# Shaping a minibinder for a GIY-YIG domain protein

How does a small helical protein fit a surface that mixes oily and aromatic side chains with charged groups and exposed backbone? That is the problem posed by this site on a GIY-YIG domain-containing protein from Pseudomonadota.

Target sequence: MQKQPCVYFLSSVNKNALYIGVTSNLKKRVWLHKSNAVNGFSKRYQTHELIYFELYSTMDLAIAREKQVKKWRRQWKNELVDTHNPEWLDLYLSL

Starting binder: QSLRLRLLSRREAVRAHRRYVRVLRRRGHHALARRRARALRRVLRRNPDRPLSAAALLAAARTYFERRGEDYRSYLREILQ

Structure prediction before any mutation:
């Protein structure tokens, strides 16, 4: 239904791989990842667990944030997840 | 989405996190309450200007309680108040 720009983090089950992405339809995009319909890193490392996301008013803001976060050290990305979702639960079904 | 994802100010997001800790303690979820309180203090001390995602907090709370068969809606009402 409505477009909602988001930045999102996906994790592999063992938490070793972390994928950062941007979308205007979070539920549909995560479903595509879970179905292995997104080639590259996500399919290779099986990053299927939605563990964190941020909402933005425009895609430009979300894209700028995604580029910023992709440059972060892994420790800083982990800290965002730990603050909001300390058990690293898959949030997909709550969307 | 049934919750309607919302943008909240950083101040409102901090308040939501603090209320969630309080609700967790009141309802006996002491280990989770301690973990979330520590994480919030750490973020506020290290990154005082970092945006907090109220939407991710609410989704995480919902997921946590639904997996345990608890009524997440009463928790969310208290957090959003």
């Amino acid at each position: 239904m409505q477009k909602q720009p988001c930045v999102y983090f996906l994790s592999s089950v063992n938490k070793n791989a972390l994928y950062i992405g941007v979308t205007s339809n979070l539920k549909k995009r995560v479903w595509l990842h879970k179905s292995n319909a997104v080639n590259g890193f996500s399919k290779r490392y099986q990053t299927h667990e939605l563990i964190y996301f941020e909402l933005y008013s425009t895609m430009d803001l979300a894209i700028a944030r995604e580029k910023q976060v992709k440059k972060w050290r892994r420790q800083w990305k982990n800290e965002l997840v730990d603050t909001h979702n300390p058990e690293w639960l898959d949030l997909y079904l709550s969307l | 989405q049934s919750l309607r994802l919302r943008l909240l100010s950083r101040r409102e997001a901090v308040r939501a996190h603090r209320r969630y800790v309080r609700v967790l303690r009141r309802r006996g979820h002491h280990a989770l309450a301690r973990r979330r309180a520590r994480a919030l203090r750490r973020v506020l001390r290290r990154n005082p200007d970092r945006p907090l995602s109220a939407a991710a907090l609410l989704a995480a709370a919902r997921t946590y309680f639904e997996r345990r068969g608890e009524d997440y809606r009463s928790y969310l009402r208290e957090i959003l108040q």

All structures and binding outcomes here are computed predictions rather than measurements. Each design mutates the reference, meaning the best binder so far. Residues belong to the binder unless marked as the target's.

## Design 1

Q: With asparagine in place of Arg36 and glutamine in place of Arg42, is binding more or less avid?

A: Far less avid, by prediction, with no reliable bound arrangement. In the reference's second helix, Arg36 hydrogen-bonds to the backbone of target Thr83 and His84, and Arg42 pairs with target Glu79. Either loss could be responsible.

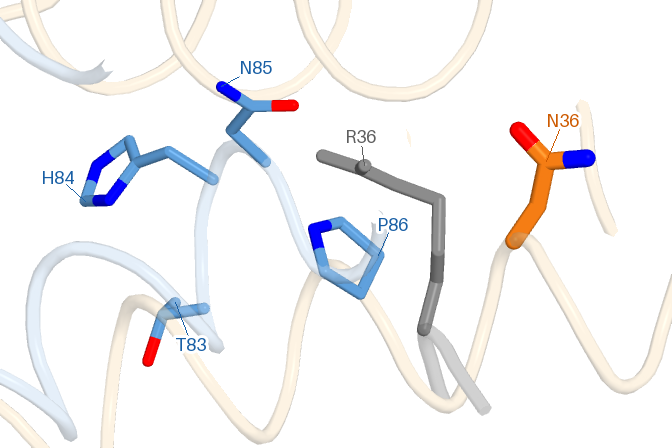
Asparagine (orange) in place of Arg36 (gray), overlaid on the reference pose, with target Thr83 to Pro86 (blue). Dashes in these pictures mark polar contacts in a single prediction; the description keeps to bonds found in a majority of the models.

## Design 2

Q: What is expected of proline in place of Leu7 and glycine in place of Ala39?

A: Likely improved binding, and both mutations enter the reference. Pro7 keeps the loop against target Leu55 and Tyr56 but leaves target Ser57, while Leu5 eases off target Leu55. Gly39 trades packing on target Thr83 for a backbone hydrogen bond. A stiffer loop or a closer helix might explain the gain.

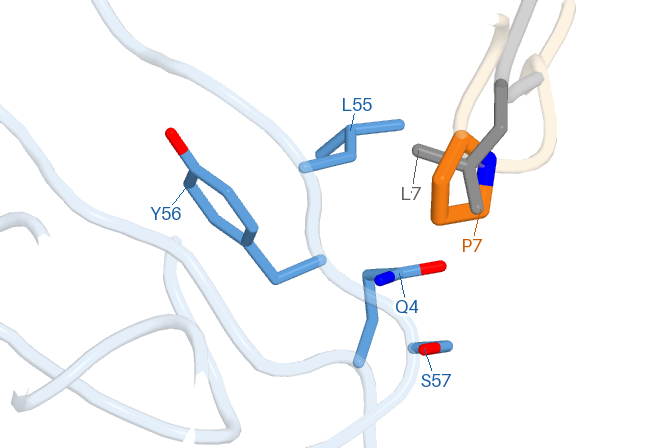
Proline in place of Leu7, with target Leu55, Tyr56 and Ser57.

## Design 3

Q: Does asparagine in place of Ser53 bring stronger binding?

A: No, predicted binding weakens. This loop position keeps its hydrogen bonds to target Phe53 and His84 but stops touching target Tyr52, and His17 loses its hydrogen bond to target His84. The longer amide may fit less neatly than a hydroxyl.

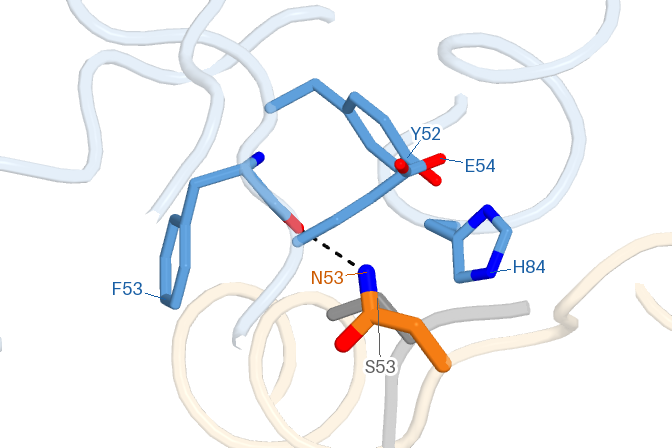
Asparagine in place of Ser53, with target Tyr52, Phe53, Glu54 and His84.

## Design 4

Q: With leucine in place of Arg50, is binding tighter, looser or the same?

A: About the same, as modelled, so the reference stands. Both loop residues touch target Trp72. Leucine exchanges contact with target Arg65, uncomfortably like-charged for arginine, for contact with target Leu80, without evident benefit.

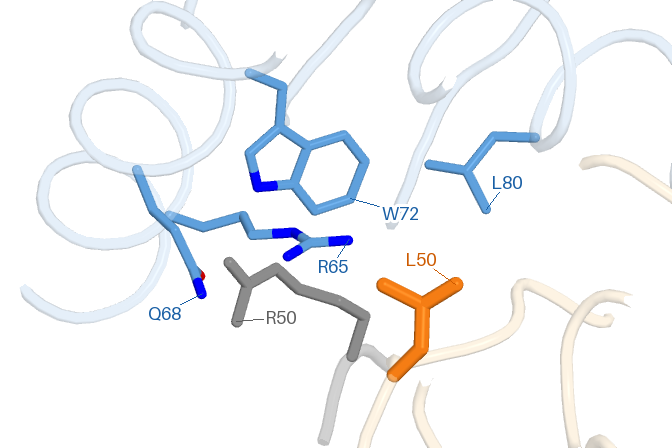
Leucine in place of Arg50, with target Arg65, Trp72 and Leu80.

## Design 5

Q: Could isoleucine in place of Ala56 weaken the interaction?

A: Yes, it is predicted to. From the third helix, both residues meet target Tyr52, Phe53 and His84. The extra bulk may shift the binder: new contacts form with target Leu80 and Glu87, but Pro7 leaves target Tyr56 and His17 leaves target His84.

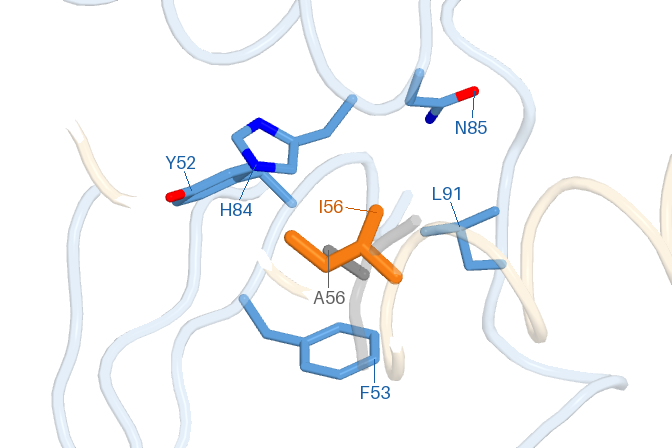
Isoleucine in place of Ala56, with target Tyr52, Phe53 and His84.

## Design 6

Q: Do methionine in place of His17 and glutamate in place of Arg36 make binding more or less avid?

A: Much less avid in the prediction, which finds no convincing complex. Both original residues hydrogen-bond to target His84. Methionine is a poor substitute for that, and glutamate cannot donate to backbone carbonyls, but their effects cannot be separated.

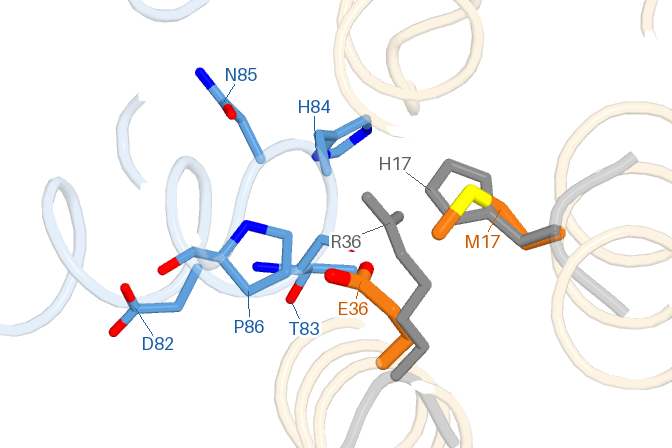
Methionine in place of His17 and glutamate in place of Arg36, overlaid on the reference pose, with target Asp82 to Pro86.

## Design 7

Q: What is the expected outcome of isoleucine in place of Ala55?

A: Likely impaired binding. Both residues rest on target Phe53 and Leu55, so the contacts offer no explanation. Perhaps a methyl group lets the third helix lie closer to this strand.

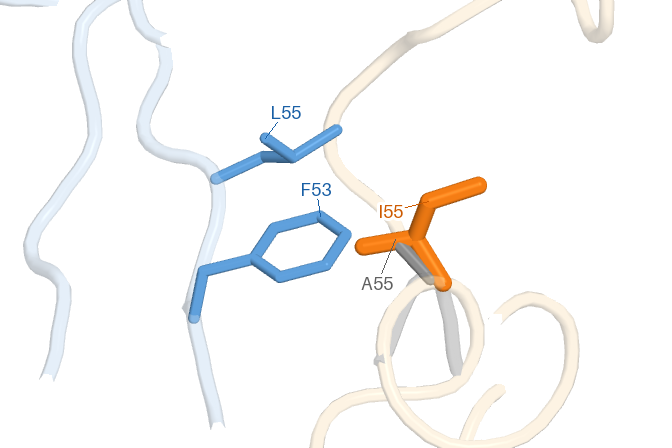
Isoleucine in place of Ala55, with target Phe53 and Leu55.

## Design 8

Q: Does glutamine in place of Arg35 strengthen binding?

A: No, computed binding roughly matches the reference, which is retained. Glutamine still leans on target Pro86 but lacks arginine's hydrogen bond to its backbone, suggesting that this bond adds little.

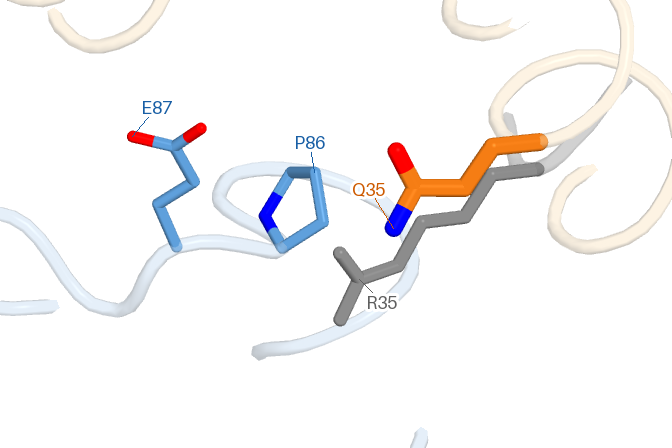
Glutamine in place of Arg35, with target Pro86 and Glu87.

## Design 9

Q: What is the verdict on alanine in place of Leu5 with phenylalanine in place of Ala55?

A: Far looser predicted binding, despite added contacts elsewhere. Position 5 only grazes the target either way, and Phe55 meets target Phe53 and Leu55 as alanine does. Crowding would agree with the Ile55 result, though Ala5 may contribute.

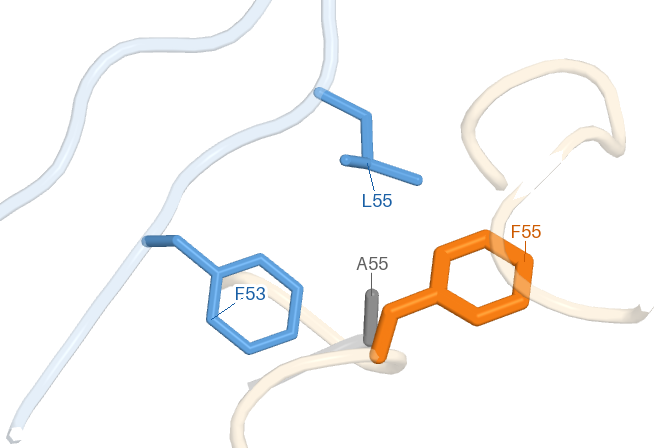
Phenylalanine in place of Ala55, with target Phe53 and Leu55.

## Design 10

Q: Could phenylalanine in place of Arg67 weaken the interaction?

A: Yes, severely, according to the prediction, which cannot place the binder with confidence. Arg67, in the third helix, lies against target Leu89. A rigid ring may not substitute for its flexible, charged chain, although that contact hardly explains so large a loss.

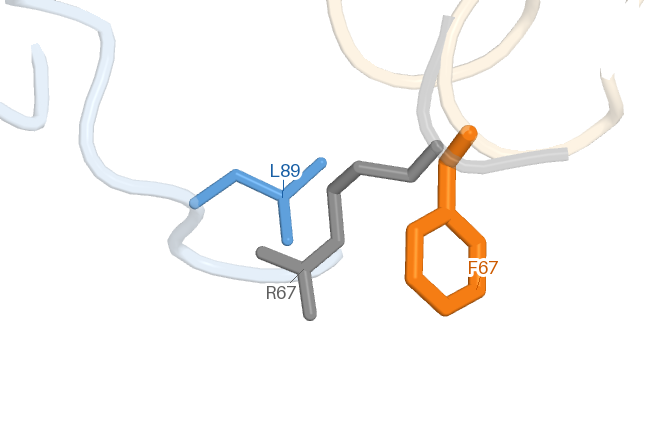
Phenylalanine in place of Arg67, overlaid on the reference pose, with target Leu89.

## Design 11

Q: With serine in place of Gly39 and valine in place of Leu52, is binding more or less avid?

A: Less avid, as computed. Ser39 touches target Thr83 without glycine's backbone hydrogen bond, and the shorter Val52 loses a faint contact with target Leu80. Either change could matter.

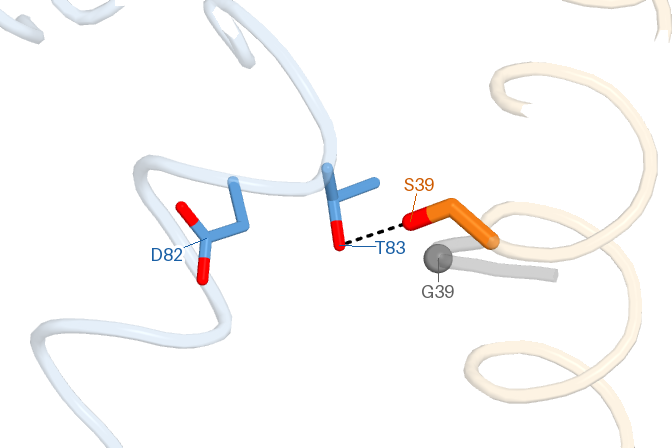
Serine in place of Gly39, with target Asp82 and Thr83.

## Design 12

Q: What is expected of phenylalanine in place of Arg36?

A: Likely improved binding, making this the new reference. The ring lies against target His84 and Pro86, and Leu32 now reaches target Glu87. Arginine's hydrogen bonds to the target backbone disappear, as does the one from His17 to target His84. Packing against the histidine and proline rings apparently outweighs those polar links.

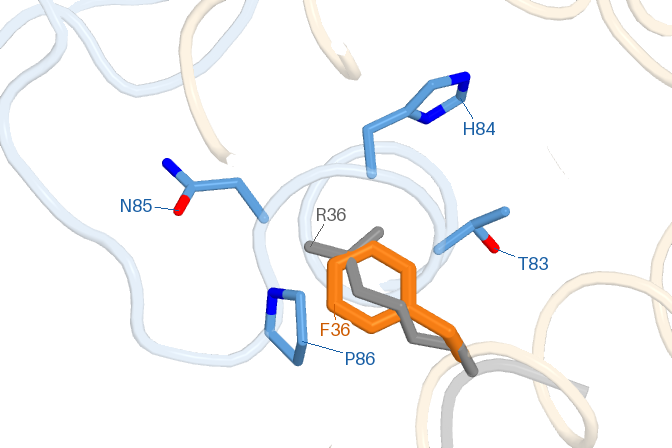
Phenylalanine in place of Arg36, with target Thr83 to Pro86.

## Design 13

Q: Does arginine in place of Tyr64 bring stronger binding?

A: No, predicted binding weakens sharply, leaving no dependable pose. Tyr64, in the third helix, rests against target Glu87. Arginine might seem a natural partner for that acid, but the ring's shape may matter more than opposite charge.

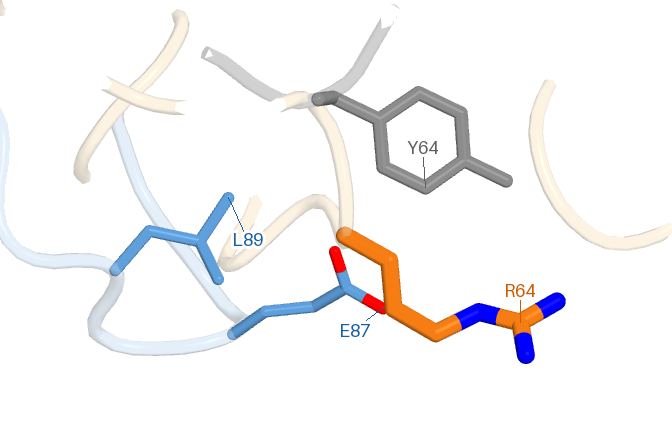
Arginine in place of Tyr64, overlaid on the reference pose, with target Glu87 and Leu89.

## Design 14

Q: Is binding tighter, looser or the same with leucine in place of Phe65?

A: Much the same by prediction, so Phe65 stays. Neither residue consistently touches the target, and the contact shifts elsewhere bring no net gain.

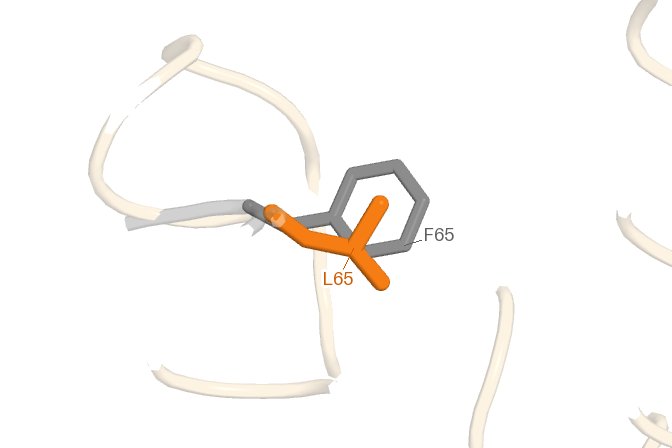
Leucine in place of Phe65, with no target residue near enough to draw.

## Design 15

Q: Could glutamate in place of Pro51 weaken the interaction?

A: Yes, a large loss is predicted, and the binder's placement becomes uncertain. Pro51 sits against target Arg65. Glutamate could in principle pair with that charge, but proline's rigidity may be needed to shape the loop carrying Ser53.

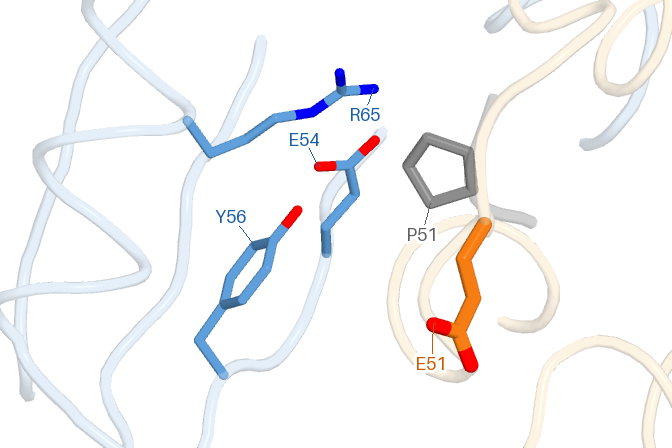
Glutamate in place of Pro51, overlaid on the reference pose, with target Glu54, Tyr56 and Arg65.

## Design 16

Q: Does methionine in place of Ser2 make binding more or less avid?

A: More avid, as modelled, and the mutation joins the reference. Serine merely brushes target Leu95, whereas methionine also lightly touches target Phe53, Leu55 and Ser94. Neighbouring Leu3 settles onto target Leu26 and Leu95, so the benefit may come from seating the tail on this hydrophobic patch.

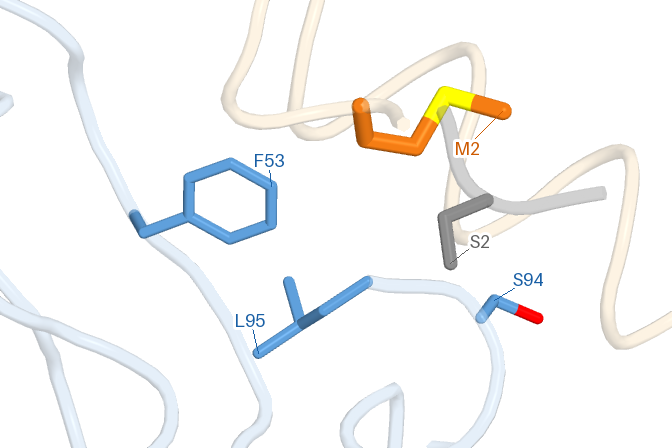
Methionine in place of Ser2, the earlier binder overlaid on the new pose, with target Phe53, Ser94 and Leu95.

## Design 17

Q: What is the expected outcome of threonine in place of Leu5?

A: Likely impaired binding. Threonine loses a glancing contact with target Leu55, and Leu3 lifts off target Leu26 and Leu95, although Arg67 regains target Leu89. Leu5 may help indirectly by positioning the tail.

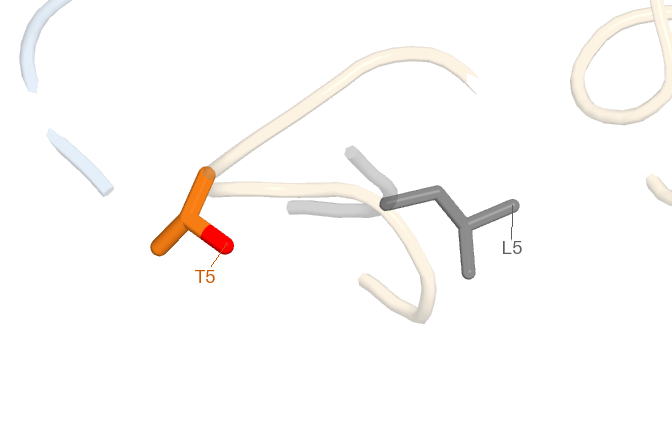
Threonine in place of Leu5, the earlier binder overlaid on the new pose, with no target residue near enough to draw.

## Design 18

Q: Does tryptophan in place of Asn47 strengthen binding?

A: No, computed binding is far weaker. Asn47 has no lasting target contact, while tryptophan reaches target Trp76 and Glu79, and Leu40 gains target Thr83. However, Arg50 loses its salt bridge to target Glu79 and Leu3 leaves target Leu26. The bulky ring may displace better interactions or distort its loop.

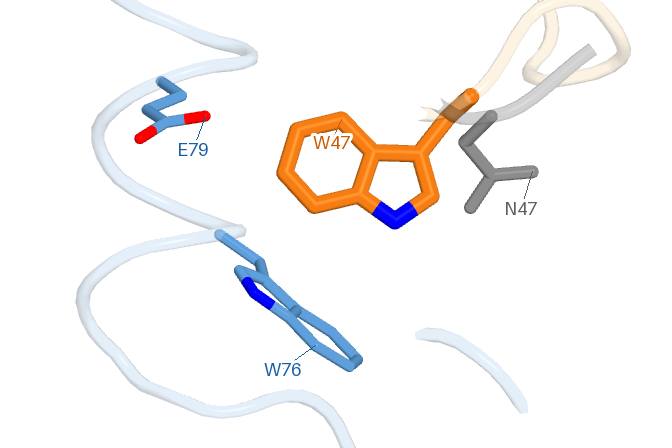
Tryptophan in place of Asn47, with target Trp76 and Glu79.

## What this target wants

The best binder is design 16, carrying Met2, Pro7, Phe36 and Gly39. It is predicted to bind far better than the start, with a confidently modelled interface.

Final sequence: QMLRLRPLSRREAVRAHRRYVRVLRRRGHHALARRFARGLRRVLRRNPDRPLSAAALLAAARTYFERRGEDYRSYLREILQ

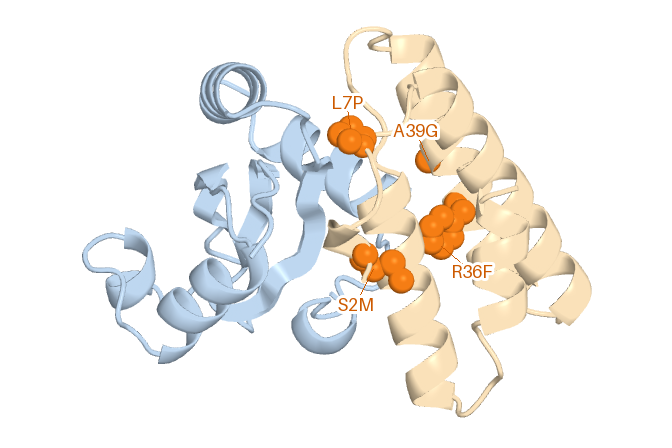
The final complex, with the target pale blue, the binder pale orange and side chains that differ from the start as orange spheres.

The predictions favor small residues against the target strand from Tyr52 to Leu55: a hydrogen-bonding serine at binder position 53 and alanines at 55 and 56. Along the target's His84 to Glu87 stretch they favor aromatic rings at binder positions 36 and 64. They also favor a hydrophobic tail of Met2, Leu3 and Leu5, and keeping Pro51 and Arg67. Pro7 and Gly39 help as a pair, with their separate shares unknown. Positions 35, 50 and 65 tolerate the mutations tried.

The same predictions argue against added bulk at 47, 53, 55 or 56, and against trading Pro51 or Tyr64 for a charge simply because the target offers an opposite one nearby.